Researcher: The target is a DUF1905 domain-containing protein.

Target sequence: MEFVVKVHKLGINPCVDVPERIVNALLRDAKKQSGPVQVKGTLDGAAFETSVVKYSGGWRLYLNTQMRKDAGVDVGDTVHFTLQYDPVPRVRVPPMPETLRVALAKNKYAKERWHLQPRSRRKEILAYLNSLKTKESLERNVCKIIKMLVK

Starting minibinder sequence: MERFGRSSESQERFRDLQRRAREMKRTGSASSEEIDHLKAQLFQLRDDDDVDEEDIFKAFMMLLKLQ

Modelled complex:
Amino acid sequence: MEFVVKVHKLGINPCVDVPERIVNALLRDAKKQSGPVQVKGTLDGAAFETSVVKYSGGWRLYLNTQMRKDAGVDVGDTVHFTLQYDPVPRVRVPPMPETLRVALAKNKYAKERWHLQPRSRRKEILAYLNSLKTKESLERNVCKIIKMLVK
Amino acid sequence: MERFGRSSESQERFRDLQRRAREMKRTGSASSEEIDHLKAQLFQLRDDDDVDEEDIFKAFMMLLKLQ
């Protein structure tokens, strides 16, 4: 799906408004009535992955500093998007990274506290970990999770 | 002279996100729309190099606790 739109700011946050026809197709593909939709596409030819969210009466796609640099665009520009729903690949629950599994196995109290977390919270933490780009970042974040679990 | 590089914009946006999350925590009143909105921004700010990873993690956990 393609559209042309002007980059504006919502408060201090650069974004674009996603046309309702595109949003309706994204929600249909995601099998959702509302809420965030994971998307992938191109911004003036530069690839990105993000979410489209409803906020303040519109459907927003935010453009962080990296996206604007990669595409060579800024607030006030008229830009060209390609956009499609980005489905969760194969699993309904993100897999537990081995680093976290090993760390929980070494700390019985942390493991008990992990299983006391609501299932939805565990899924979001796993998704957060699975989106990290380097092994070093994963290790640091697993350490933070263990510390949070044991206080 | 700029503090800590060129993209103070990302740091300013992150501080705004923190302020909004703290306000929602303080008032005990947060819609799922507002929480989803802030989580989407947080994931994008995590991709910017200018925002401290520990601060990003703390904000993420705060948003999860608001749900």

Modeller: Every structure and outcome here is computed rather than measured.

Researcher: The first mutant combines Q44N and E53Q. Binder Q44, in helix 2, hydrogen-bonds to target T50, Y62 and N64, while E53, in helix 3, forms salt bridges with target R140 and K144. Should I expect a boost in binding?

Modeller: No, expect a decline. No reliable bound structure emerges. A shorter amide or the lost charge could be responsible, but the two are not separated. The starting design remains our reference, the best so far.

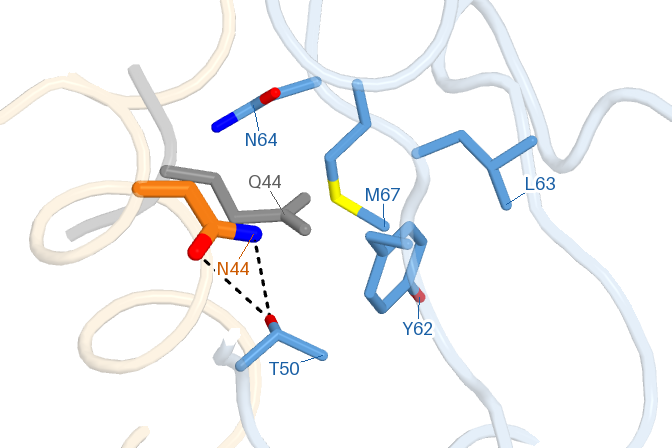
Binder mutation Q44N, with the old side chain in gray, the new one in orange, and target residues including T50, Y62 and N64 in blue. In every panel, a dashed line is a polar contact in that particular model; the text goes by what most predictions agree on, which may be fewer bonds.

Researcher: Next are R13E and R20K, in helix 1. Binder R13 rests against target I12, N13 and P14, near positively charged R68, and binder R20 hydrogen-bonds to target Y55. Does this weaken or strengthen the grip?

Modeller: It is predicted to weaken it. The binder's placement is uncertain, so contacts cannot tell us which mutation matters.

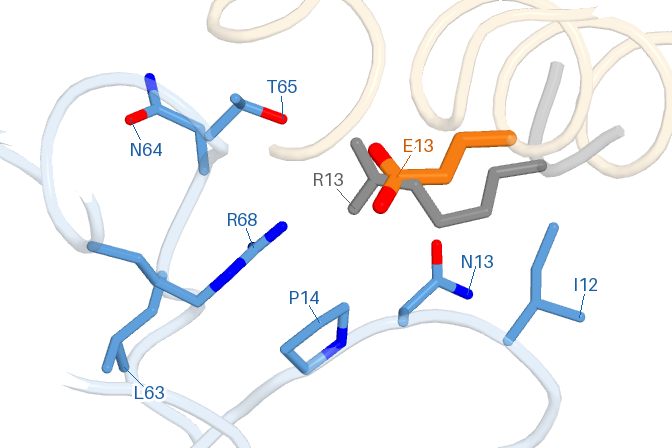
R13E beside target I12, N13, P14 and R68.

Researcher: Would E12M with A40Y count as affinity-maturing? Binder E12, in helix 1, grazes target I12, and A40, in helix 2, sits against target V53.

Modeller: No, predicted affinity erodes, with no dependable structure to inspect. Tyrosine may be too bulky for alanine's space, though E12M could contribute.

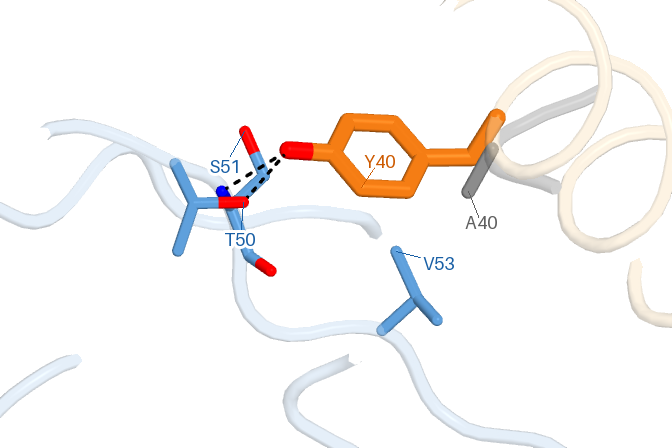
A40Y beside target T50, S51 and V53.

Researcher: Should I expect R13L alone to boost binding? It replaces the arginine lying against target I12, N13 and P14.

Modeller: No, expect a decline, and the binding mode is unresolved. Removing the positive charge near target R68 is evidently not sufficient. The position may prefer a side chain that can hydrogen-bond.

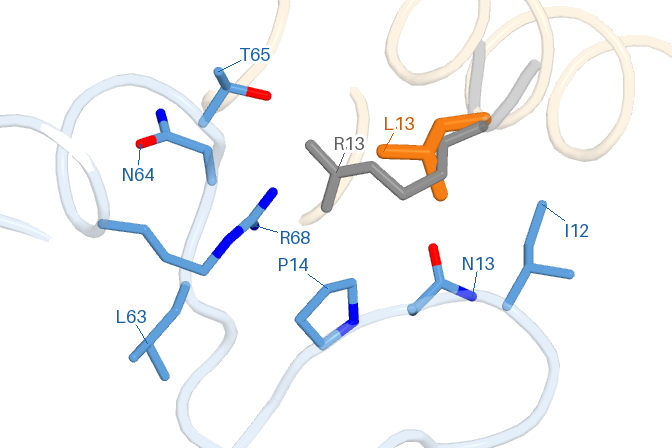
R13L near target I12, N13, P14 and R68.

Researcher: R13K changes that same arginine, and D36N changes a helix 2 residue touching target P36. Is the grip weaker or stronger?

Modeller: Weaker, in the prediction. Lysine keeps the charge without arginine's flat guanidinium group, and asparagine removes a negative charge. Without a trustworthy complex, the cause stays open.

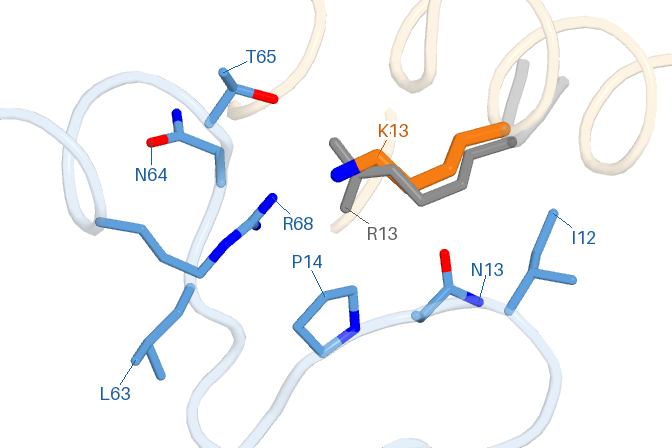
R13K with target I12, N13, P14 and R68.

Researcher: Would S8A with K65A mature affinity? Binder S8, in helix 1, has no consistent target contact, and K65, in helix 3, only brushes target R121.

Modeller: Yes, predicted affinity improves, and this mutant becomes the reference. Neither alanine adds a contact. Binder D48 gains a hydrogen bond to target N64, while binder R13 and R20 lose their contacts with target P14 and Y55, respectively. Less repulsion near target R121 or alanine's preference for helices might help, but the contacts offer no clear explanation.

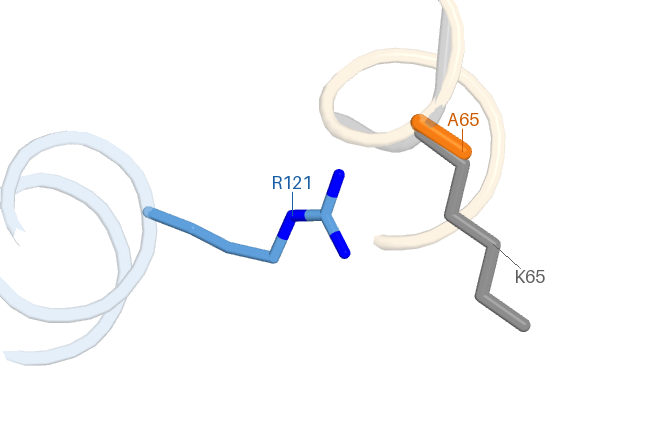
K65A beside target R121.

Researcher: Now H37F and Q44G, both in helix 2. Binder H37 touches target Y55 and hydrogen-bonds to Y62, and binder Q44 bonds to target T50, Y62 and N64. Should I expect a boost?

Modeller: Yes, a boost is predicted, and both mutations join the reference. F37 nestles among target L10, C15, V53, Y55 and R60, while G44 keeps only the backbone hydrogen bond to target N64. The largely nonpolar patch plausibly suits a phenyl ring, although neither mutation can take the credit alone.

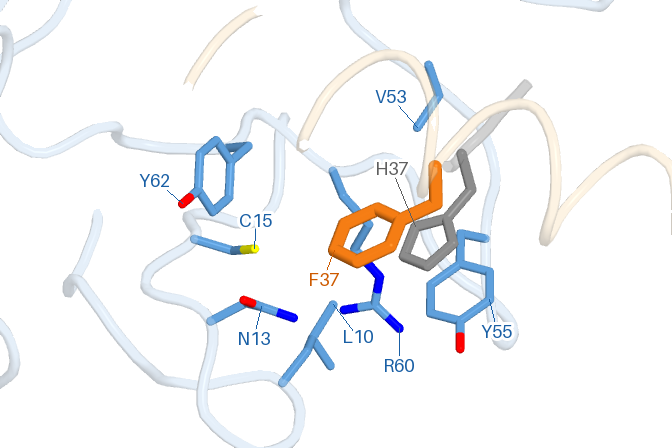
H37F among target L10, C15, V53, Y55, R60 and Y62.

Researcher: Binder E54, in helix 3, lies against target K144. Does E54F weaken or strengthen the grip?

Modeller: It weakens the modelled grip. F54 still touches that lysine, but binder R46 loses contacts with target L132 and the Y128 backbone. An acid probably suits this positively charged neighbourhood better than an aromatic ring.

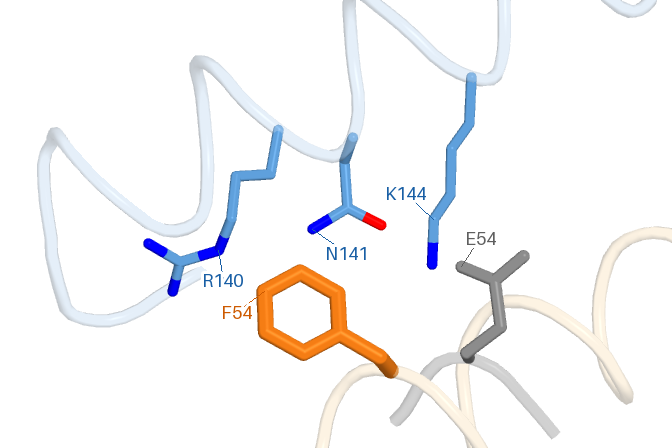
E54F near target R140, N141 and K144.

Researcher: Would R13Q with F60N be affinity-maturing? Binder R13 now contacts target I12 and P14, and F60, in helix 3, presses against target E124, I125 and Y128.

Modeller: No, predicted affinity erodes sharply. Q13 touches target I12 and hydrogen-bonds to Y62, but binder N60 hardly reaches target Y128. The binder shifts, and its K39 loses a salt bridge to target E124. Losing the large ring is a plausible cause, though it is not isolated here.

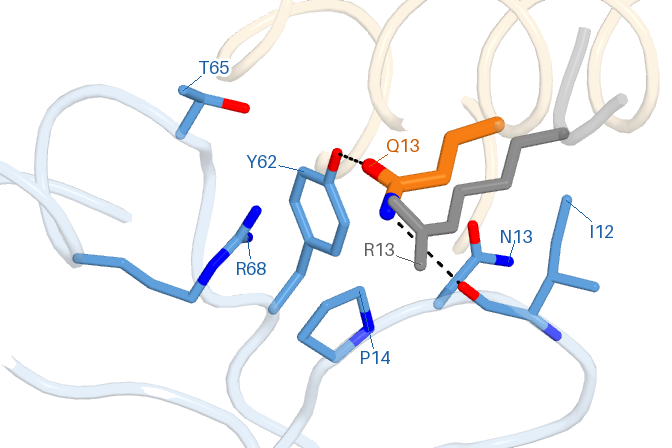
R13Q beside target I12, N13, P14 and Y62.

Researcher: Should I expect F37H with F60Y to boost binding? Binder F37 covers the patch around target L10, C15 and V53, and F60 meets target E124, I125 and Y128.

Modeller: No, expect a steep decline. The binder cannot be placed with confidence. Both mutations keep a ring but add polarity, which suggests that aromatic character alone is insufficient at one or both sites.

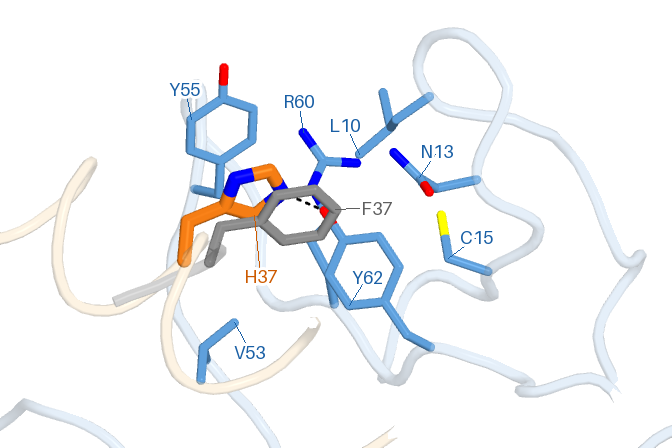
F37H among target L10, C15, V53 and Y55.

Researcher: Binder Q41, in helix 2, hydrogen-bonds to target N13 and touches Y62. Does Q41I loosen or tighten the grip?

Modeller: It is predicted to tighten it, giving a new reference. I41 rests against both target residues without the hydrogen bond, and binder E33 regains a bond to the backbone of target S56. One helical turn from binder F37, isoleucine probably extends a nonpolar face that suits the tyrosine ring.

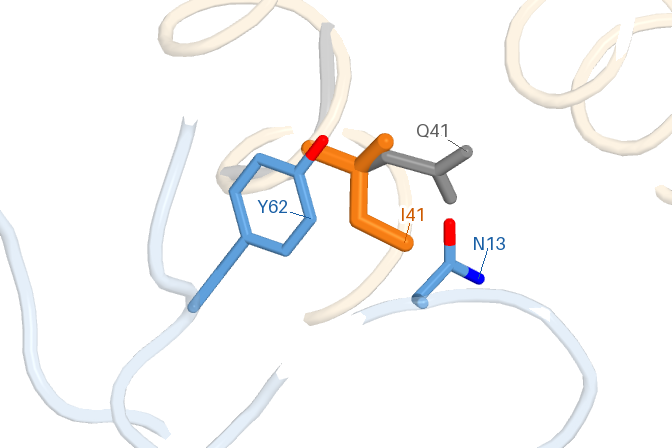
Q41I beside target N13 and Y62.

Researcher: Would E12T with F60V mature affinity? Binder E12 now lies against target I12, and F60 still spans target E124, I125 and Y128.

Modeller: No, computed affinity falls a long way. T12 only skims target I12, and V60 retains just target Y128, which binder F43 no longer touches. Valine may be too small despite being hydrophobic, although E12T may share the blame.

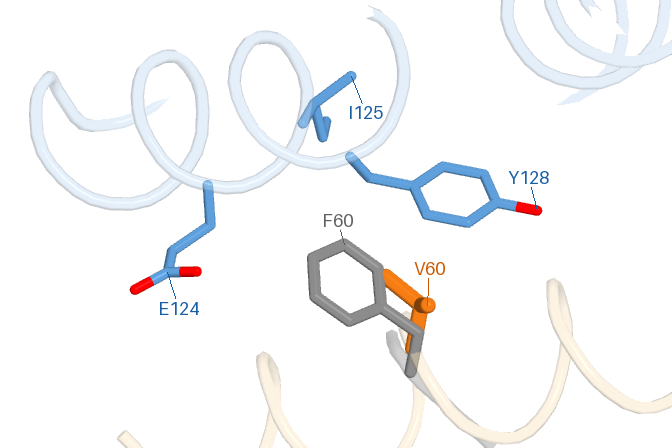
F60V beside target E124, I125 and Y128.

Researcher: Next are F37I and L45Y, in helix 2. Binder F37 contacts target L10, C15, V53 and Y55, while L45 grazes target Y62. Should I expect better binding?

Modeller: No, expect a large decline, with no convincing bound arrangement. Isoleucine may fit the ring's site poorly, or the added tyrosine may crowd the interface.

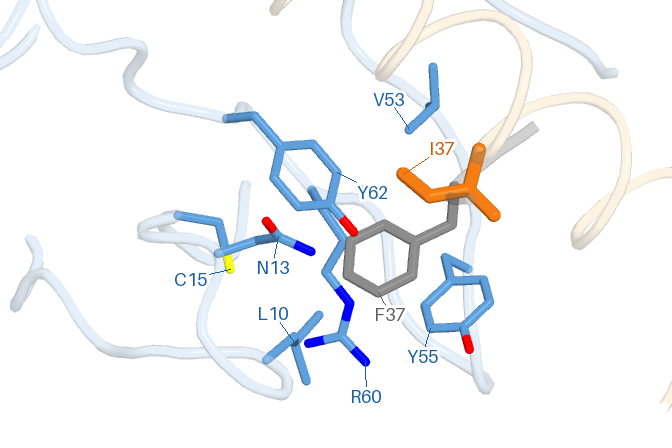
F37I among target L10, C15, V53, Y55 and Y62.

Researcher: Suppose F37I, at that same patch, comes with E9A instead. Binder E9, in helix 1, only brushes target R68. Is the grip weaker or stronger?

Modeller: Much weaker, as modelled. A9 makes no consistent contact. I37 touches target L10, V53, Y55 and R60, but misses C15. Both mutants containing F37I fare badly, suggesting that a broad, flat ring fills this site better than a branched chain.

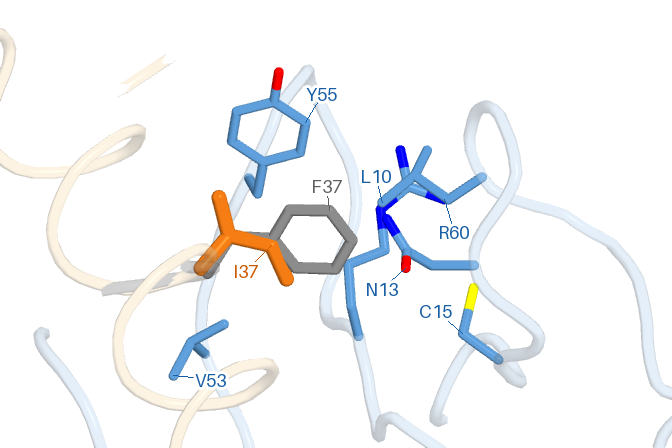
F37I with target L10, C15, V53, Y55 and R60.

Researcher: Would F60S alone be affinity-maturing? It replaces the ring lying on target E124, I125 and Y128.

Modeller: No, it erodes predicted affinity. S60 has no lasting target contact, and the binder shifts. Its F43 and R46 come away from target Y128, and K39 loses its salt bridge to target E124. This single mutation suggests that F60 holds the neighbouring contacts in place.

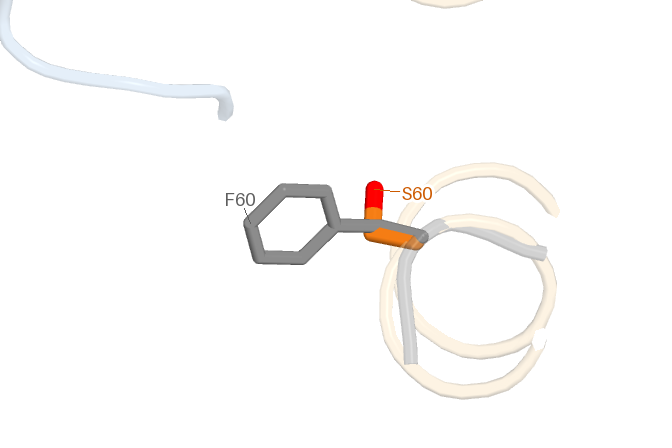
F60S, with the old binder overlaid on the new pose and no target residue near enough to draw.

Researcher: Should I expect a boost from R13Q with D48E? Binder R13 contacts target I12 and P14, near the like charges of K9 and R68. Binder D48, in helix 2, hydrogen-bonds to target N64, T65 and Q66.

Modeller: No, expect essentially no change, so the reference stays. Q13 adds hydrogen bonds to target N13 and Y62. E48 keeps the bonds to the target backbone but loses those to the N64 and T65 side chains, and binder F37 slips off target L10 and C15. Gains and losses may cancel.

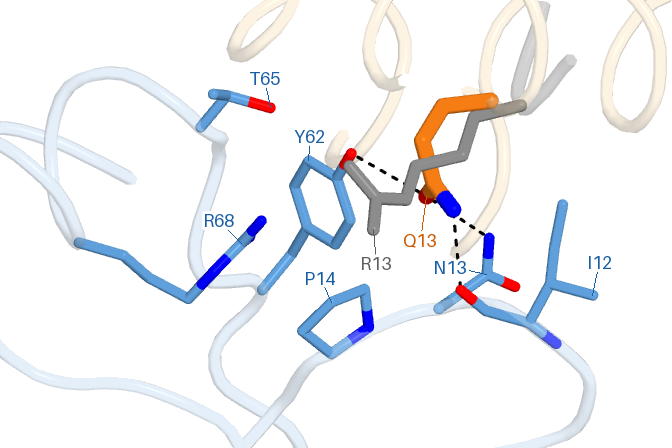
R13Q near target I12, N13, Y62 and R68.

Researcher: R13E replaces that same arginine, and M61A replaces a helix 3 residue touching target I125 and M148. Does the pair weaken or strengthen the grip?

Modeller: It strengthens the predicted grip and becomes the reference. E13 touches target I12 and hydrogen-bonds to N13 and Y62, while A61 scarcely reaches target M148. Binder E9 regains its salt bridge to target R68, and S10 its hydrogen bond to target T65. An acid plausibly suits the nearby positive charges. However, R13E fared worse alongside R20K in the starting design, so context appears to matter, and M61A's share is unknown.

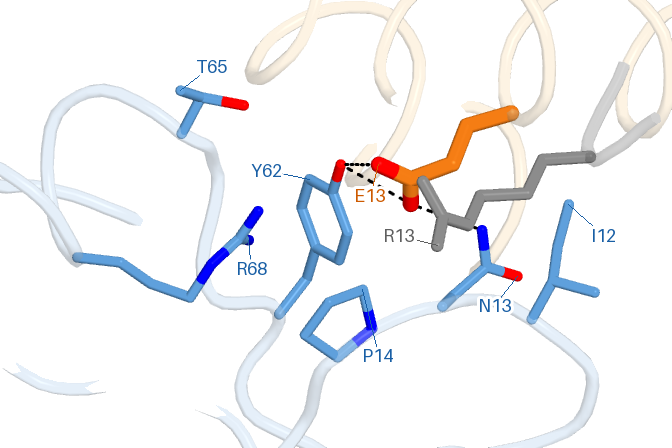
R13E beside target I12, N13, Y62 and R68.

Researcher: Would D48N with F57V mature affinity? Binder D48 bonds to target N64, T65 and Q66, and F57, in helix 3, rests on target Y128 and I145.

Modeller: No, predicted affinity erodes. N48 loses the hydrogen bonds to target T65, and V57 touches target P95 instead of the ring's former partners. Either the thinner polar network or the lost aromatic packing could explain it.

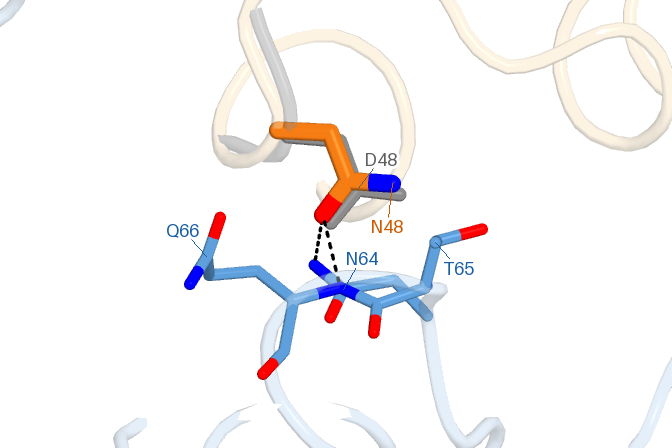
D48N near target N64, T65 and Q66, with the old binder overlaid on the new pose.

Researcher: Which design is best overall?

Modeller: The one carrying S8A, R13E, H37F, Q41I, Q44G, M61A and K65A. It is predicted to be far better than the start, with a confidently modelled interface.

Final sequence: MERFGRSAESQEEFRDLQRRAREMKRTGSASSEEIDFLKAILFGLRDDDDVDEEDIFKAFAMLLALQ

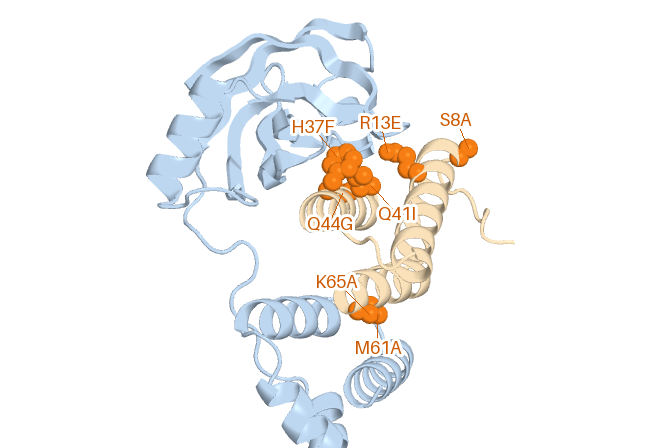
The final complex, with the target in pale blue, the binder in pale orange and the side chains that differ from the start as orange spheres.

Researcher: What does this target want from a binder?

Modeller: The predictions favor two phenylalanine anchors: binder F37 against target L10, C15, V53 and Y55, and binder F60 against target E124 and Y128. A nonpolar isoleucine at binder position 41, against target Y62, is the only improvement traced to a single mutation.

Around these, they favor polar partners. In the final context, binder E13 hydrogen-bonds to target N13 and Y62, binder D48 engages target N64, T65 and Q66, and binder E54 pairs with target K144. Keeping binder F57 on target Y128 and I145 also looks prudent.

They disfavor smaller or more polar replacements for the anchors, leucine at binder position 13, phenylalanine at 54 and possibly bulk at 40. Much of this rests on paired mutations, so the evidence is most direct for Q41I, R13L, E54F and F60S.